Q: What are the two sequences?

A: The target, a Pseudomonadota NAD(P)-dependent oxidoreductase or one domain of it: MNQQIKAGVIGLGAMGAPMALNLARKKLLQSVWNRSPGPARSVAAETGVSVASSPAHLARQCPVVLTCVSADSDLLEVIEQLLPGLQAGSVVLDTSTVSPATAQRANDSIQRAGGSFVDAPVSGGVEGAIHGRLSVMAGGDPADIERIRPVLEAISASVTHMGPVGSGQATKAVNQVIVGGIAEAVCEALALGEKLNLPSERLLQVLGAGAAGSWFLEHRGQSMLEDRFEKGFKLSLLLKDLRIIKSLARELDISMRVVEQAIDDYQELVDAGYGDNDISGLISLKRKPATEAG

The starting design, an 84-residue minibinder: RRDDDDDDDLSDLFSNFDDDDLDNDELRELFRALRSYFEANFDDGDDDDFDDDERYQLIILLVRIDARLEDNDDRRRRRRRRRR

Here is the predicted structure of the unmutated complex.
């Protein structure tokens, strides 16, 4: 019955900090916590909210606990730390990107403590988080999603409910299959175009006008041909997501040949020290002579 | 060569955000420049173990610019209603 739902935020990195700030702008932020205390103090100084002494302390105060962390193990650790303070009827809203299996494990722990869990990975990057206009792919009970809708709306332009817990992460995984496949095809094709001495600007325009077009070609095509691999979506992070997909495909008995090729290629780039480059850095590998590609 | 474009510019922006001389086009241009700098120098999604004051000050500044643009749009809508 309480009309004002407030959230605490656990995890104040590049995505979590702007989420917390946007919640504060809408007067929906109650408290923050981060493993490294500096980020929490910075957000607290900006917003006037309290820094919780622990995840459990935050969970006692906040009917919504928004988590935004980097890896599956980080999420499970934070869940364990918040459980002693979790209130009956509270919702843990996880915006991290983790495997569907990890989302299910988190859900099991939260439900045993009397709470609800919503897996809600996002797209839109740091800029989307800053504007409060992320795309949320949510898994969970529709009633829980409806209860926390003001919190979701403070950080997002859209919320799409994909099914029960785990469905948000599964949707993100499907997205990353396509991203990996597009990167492979585009990088290989542009390397071919270079070997054929095709005029690069006209090539990108022609390709972008038809079925070969993609967001990736449009926003990375020119920079790839100019050997600029600005930080954007780190290829090491795509590699992590692709390995999650490979494990999921094995459990489902699905052949994922495009994913397997992308894993091999991106692993080679990581091994060469290029893991922090944008996923478009793949074109450097595609330019290598076939005799060196072994 | 890192003479003029780095920490001094960011420090000035952190301390001087309340300057009302920037119009909306200048604010959008500043936002794009700062966003590009952030993406070039800081990782997406690497959140738990990082304690970089520059990173957090930049995120705070970017959110402040976005908020200023939203407030300016609201003020323009109110002025147009009053001219009727």
């Amino acid at each position: 019955m309480n009309q004002q739902i407030k959230a605490g935020v656990i995890g104040l990195g590049a995505m979590g900090a702007p989420m917390a700030l946007n919640l504060a702008r809408k007067k929906l932020l109650q408290s923050v916590w981060n493993r490294s205390p500096g980020p929490a103090r910075s957000v607290a100084a900006e917003t006037g909210v309290s820094v919780a002494s622990s995840p459990a302390h935050l969970a006692r105060q906040c009917p919504v606990v928004l988590t935004c962390v980097s890896a599956d193990s980080d999420l499970l650790e934070v869940i364990e730390q918040l459980l002693p303070g979790l209130q009956a009827g509270s919702v843990v809203l996880d915006t991290s990107t983790v495997s569907p299996a990890t989302a299910q494990r988190a859900n099991d722990s939260i439900q045993r403590a009397g709470g609800s869990f919503v897996d809600a990975p996002v797209s839109g990057g740091v800029e989307g988080a800053i504007h409060g206009r992320l795309s949320v792919m949510a898994g969970g009970d529709p009633a829980d999603i409806e209860r926390i809708r003001p919190v979701l709306e403070a950080i997002s332009a859209s919320v799409t409910h994909m099914g029960p817990v785990g469905s948000g992460q599964a949707t993100k995984a499907v997205n990353q299959v396509i991203v990996g496949g597009i990167a492979e095809a585009v990088c290989e094709a542009l390397a071919l175009g270079e070997k054929l001495n095709l005029p690069s600007e006209r090539l990108l325009q022609v390709l972008g006008a038809g079925a070969a077009g993609s967001w990736f070609l449009e926003h990375r095509g020119q920079s790839m041909l100019e050997d600029r691999f600005e930080k954007g979506f780190k290829l090491s992070l795509l590699l992590k997501d692709l390995r999650i997909i490979k494990s999921l495909a094995r459990e489902l008995d699905i052949s994922m040949r495009v994913v397997e090729q992308a894993i091999d290629d991106y692993q080679e780039l990581v091994d060469a020290g290029y893991g922090d480059n944008d996923i478009s850095g793949l074109i450097s590998l595609k330019r290598k002579p076939a005799t060196e590609a072994g | 060569r890192r003479d003029d474009d780095d920490d001094d510019d960011l420090s000035d922006l952190f301390s001087n955000f309340d300057d009302d001389d920037l119009d909306n086009d200048e604010l959008r241009e500043l936002f794009r420049a700062l966003r590009s700098y952030f993406e070039a120098n800081f990782d997406d999604g690497d959140d738990d173990d990082f304690d970089d004051d520059e990173r957090y000050q930049l995120i705070i500044l970017l959110v402040r610019i976005d908020a200023r643009l939203e407030d300016n749009d609201d003020r323009r809508r109110r002025r147009r209603r009053r001219r009727r």

Q: Where does the binder sit?

A: Its third helix lies across target Ala17, Pro18, Leu21, Pro39 and Ile130, with salt bridges to Arg25 and Glu46. Its second helix meets target Glu127, Ile130 and His131. All structures are predictions, and changes in binding are a computational model's assessment of them, not measurements.

Q: What does the mutation E39N do?

A: It scores above the starting design and becomes the parent sequence. Binder Glu39, in the second helix, sits near the like-charged target Glu127. Neutral asparagine probably relieves that repulsion, and its backbone hydrogen-bonds to the backbone of target Lys231. New contacts also appear in the following binder loop.

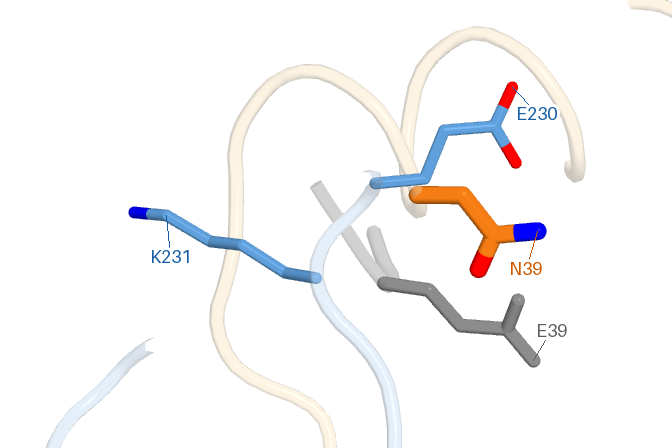
E39N near target Glu230 and Lys231, with the old side chain gray, the new one orange and target residues blue. Dashes in these pictures mark polar contacts in a single prediction; the discussion ignores those that don't recur across predictions.

Q: What about F38P+D43E+D66R?

A: This candidate scores far below the parent sequence and is dropped. It has no reliable placement on the target. In the parent, binder Phe38 rests on target Val126, Asp43 pairs with target Lys234, and Asp66 with target Arg25. Proline could disrupt the second helix, and arginine could repel Arg25, but no mutation can be blamed individually.

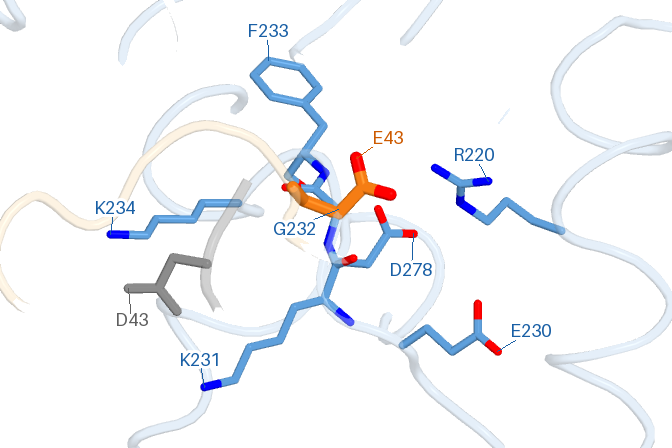
D43E laid onto the parent's pose, near target Lys231, Lys234 and Asp278.

Q: And F42Y+F50M+L62K?

A: It scores far below the parent and is discarded. Again the binding position is uncertain. In the parent's loop, Phe42 grazes target Lys231 and Phe50 lies against target Gly13, while third-helix Leu62 contacts target Ile130. A charge beside that hydrophobic residue may be costly, though the three effects cannot be separated.

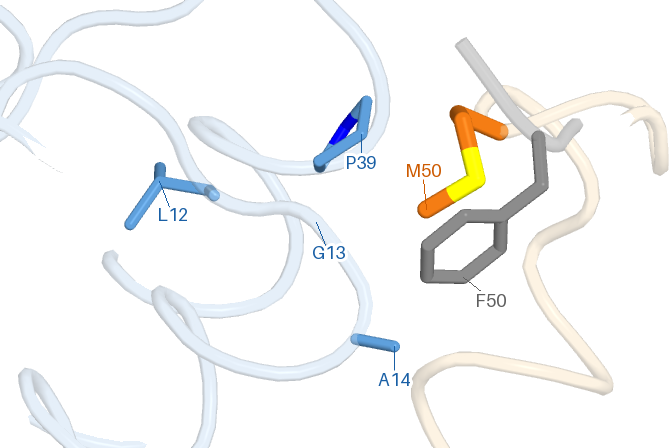
F50M near target Leu12, Gly13, Ala14 and Pro39.

Q: How does D44Y fare?

A: It scores level with the parent, which stays. Binder Asp44, in the loop, hydrogen-bonds to the backbone of target Val126 and touches Gly232. Tyrosine gives these up and only brushes target Ala14 and Lys234, so the aspartate's contacts seem dispensable.

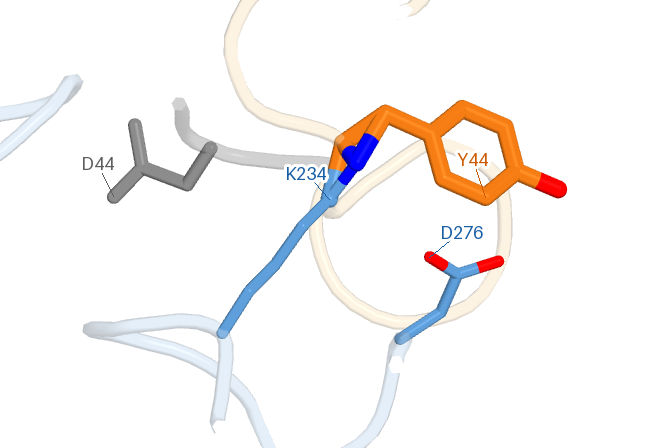
D44Y near target Lys234 and Asp276, with the old binder laid onto the new pose.

Q: What happens with I59L?

A: The candidate scores above the parent and replaces it. In the third helix, binder Ile59 contacts only target Pro18, whereas leucine also reaches Ala14 and Ile130. Branching farther from the backbone, it probably fits this nonpolar patch better, and it generally favors a helix more.

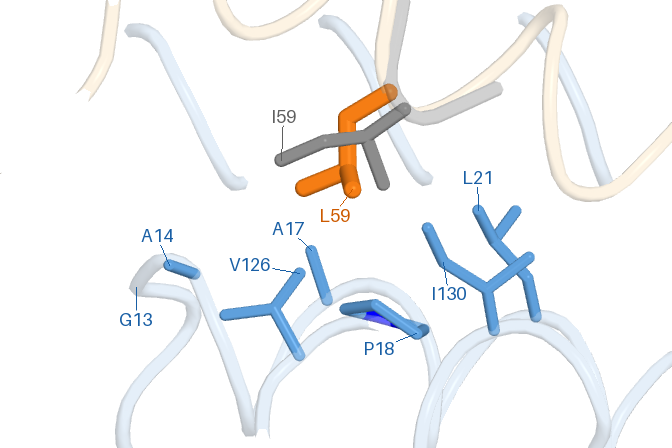
I59L among target Ala14, Pro18 and Ile130.

Q: And L59M?

A: Methionine scores below leucine, so Leu59 stays. It keeps target Pro18 and Ile130 and trades Ala14 for Ala17 and Leu21. These contacts do not explain the drop, though holding a more flexible side chain in place may carry a cost.

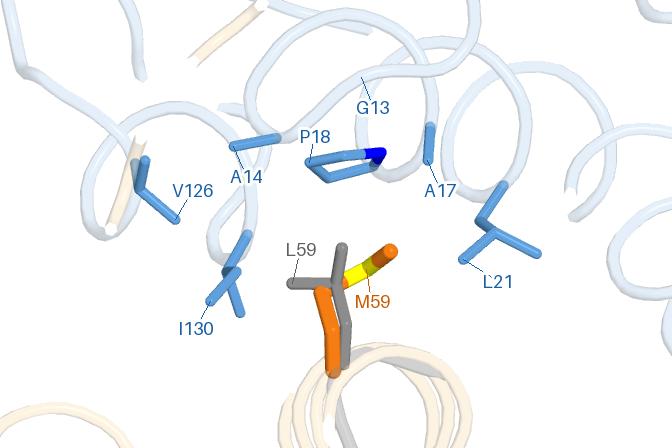
L59M among target Ala17, Pro18, Leu21 and Ile130.

Q: What does R35F do?

A: The score is essentially unchanged, and the mutation is not kept. Binder Arg35, in the second helix, lies against target Glu127. The phenyl ring keeps that contact and adds target Ile130, perhaps gaining in nonpolar packing what it loses in charge complementarity.

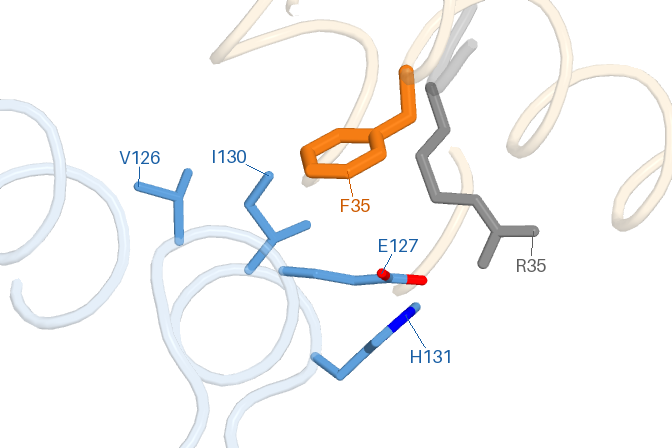
R35F beside target Glu127 and Ile130.

Q: How about L62R?

A: It scores below the parent, which keeps Leu62. Arginine still contacts target Ile130, as leucine does, and adds a salt bridge to target Glu127. That pairing apparently fails to repay placing a charge by a hydrophobic surface, a reading consistent with the earlier candidate containing L62K.

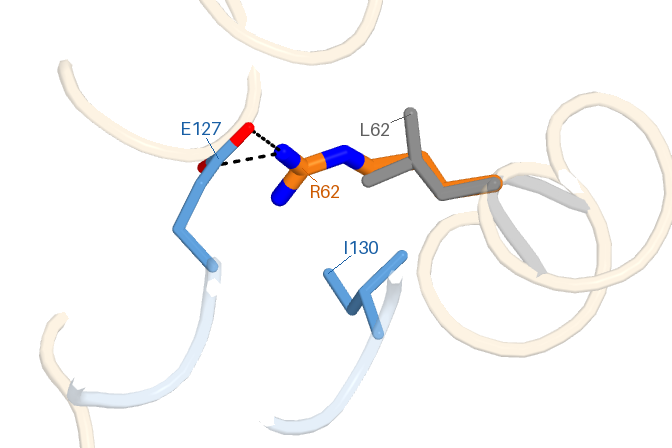
L62R beside target Glu127 and Ile130.

Q: What comes of R35F+F42W+D66A?

A: This combination scores above the parent, and all three mutations carry forward. Binder Phe35 again covers target Glu127 and Ile130. In the loop, Trp42 settles against target Gly13 and Ala14, whose small size leaves room for a broad ring, where Phe42 only grazed Lys231. Third-helix Ala66 loses aspartate's hydrogen bond to target His131 but still touches it. Since R35F alone is neutral, the gain probably involves one or both of the others.

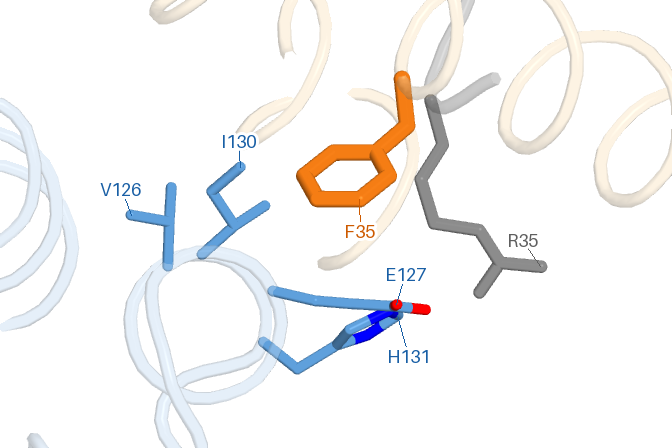
R35F, within the triple mutant, beside target Val126, Glu127, Ile130 and His131.

Q: And A40F+D46L+L59Y?

A: It scores far below the parent and is set aside. Binder Phe40, in the second helix, and Leu46, in the loop, contact target Val126 and Val69 respectively, replacing glancing contacts elsewhere. Tyr59 keeps target Pro18 and Ile130, reaches further neighbors and hydrogen-bonds to the backbone of Ala14. But the binder shifts, its Phe31 leaving target Glu127 and its Ala66 leaving His131. Added bulk may be displacing it, though which mutation is responsible is unclear.

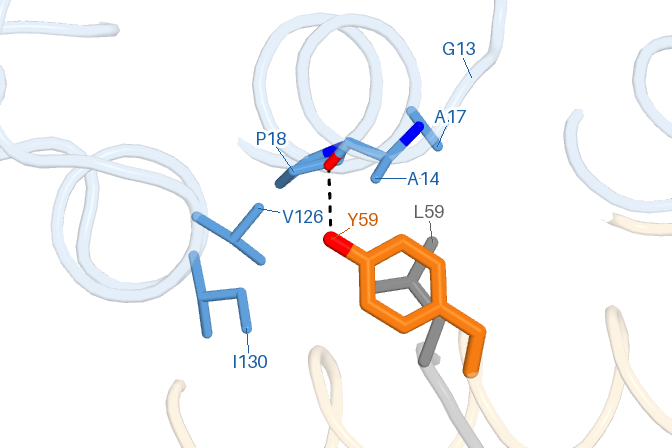
L59Y among target Ala14, Ala17, Pro18, Val126 and Ile130.

Q: What does D8R change?

A: It scores about the same as the parent and is not adopted. Neither aspartate nor arginine at this binder loop position makes lasting contact with the target, which probably explains why reversing the charge matters little.

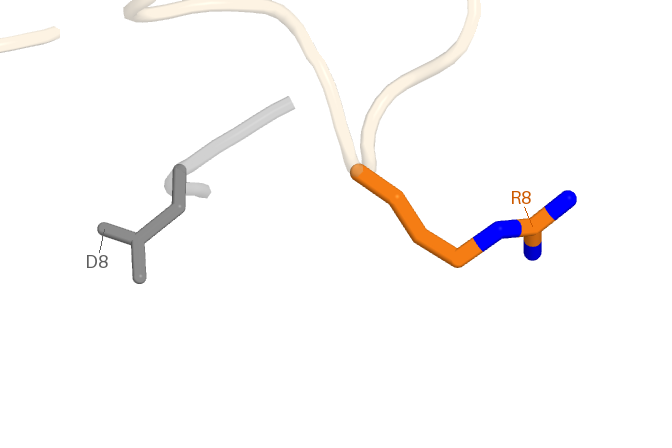
D8R, with the old binder laid onto the new pose and no target residue close enough to draw.

Q: And D43Y?

A: The two score alike, so the parent stays. Binder Asp43, in the loop, forms a salt bridge with target Lys234, while tyrosine rests against Lys234 and Asp276. Packing seems able to stand in for the charge pair.

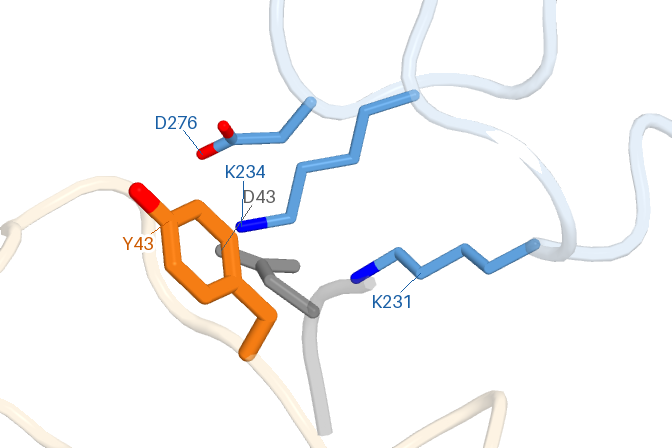
D43Y near target Lys231, Lys234 and Asp276.

Q: How does W42Q+A66P fare?

A: The pair scores below the parent and is dropped. Binder Gln42 gains a backbone-mediated hydrogen bond to target Lys231 but loses tryptophan's cover of Gly13 and Ala14. Pro66 still touches target His131, yet proline may distort the third helix, where Ile60 loses contact with target Leu21. Either mutation could be responsible.

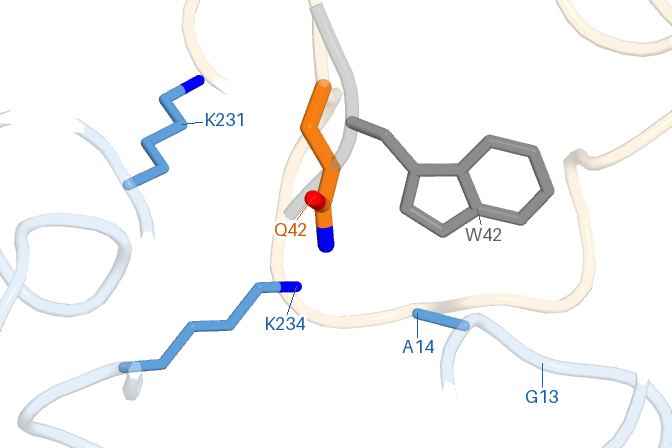
W42Q near target Gly13, Ala14, Lys231 and Lys234.

Q: What about D44R+D52E?

A: This candidate scores above the parent and takes its place. Binder Asp44 by now only skims target Val126, and arginine makes no lasting contact. In the third helix, Asp52 has no stable partner, while the longer Glu52 reaches target Pro39. That reach may help, as may glutamate's greater helix preference, but neither mutation is tested alone.

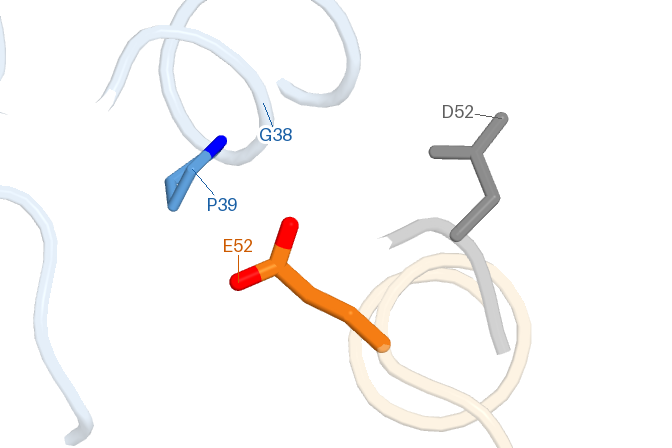
D52E near target Gly38 and Pro39, with the old binder laid onto the new pose.

Q: Which design is best overall?

A: The one carrying R35F+E39N+F42W+D44R+D52E+I59L+D66A, which scores far above the start and has a confidently predicted interface.

Its sequence: RRDDDDDDDLSDLFSNFDDDDLDNDELRELFRALFSYFNANWDRGDDDDFDEDERYQLLILLVRIAARLEDNDDRRRRRRRRRR

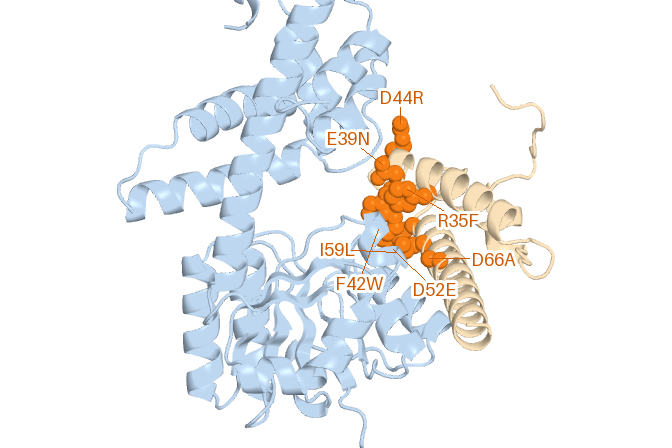
The final complex, with the target pale blue, the binder pale orange and side chains that differ from the start as orange spheres.

Q: What does this target want from a binder?

A: The predictions favor a largely nonpolar face over target Pro18, Leu21 and Ile130. Binder Leu59, Ile60, Leu62 and Val63 supply it, with leucine preferred to isoleucine or methionine at 59. Binder Phe31, Phe35 and Phe38 cover the target helix bearing Val126 and Ile130, and Tyr56 hydrogen-bonds to the backbone of target Leu12, although alternatives at 31, 56, 60 and 63 are untested.

Around that core, the predictions favor neutral asparagine at binder position 39. Tryptophan at 42, alanine at 66 and glutamate at 52 are supported only in combinations, while 8, 35, 43 and 44 tolerate the substitutions tried. The predictions argue against a positive charge at 62 and, less conclusively, against helix prolines or a bulky ring at 59. An extra salt bridge or hydrogen bond does not by itself ensure better predicted binding.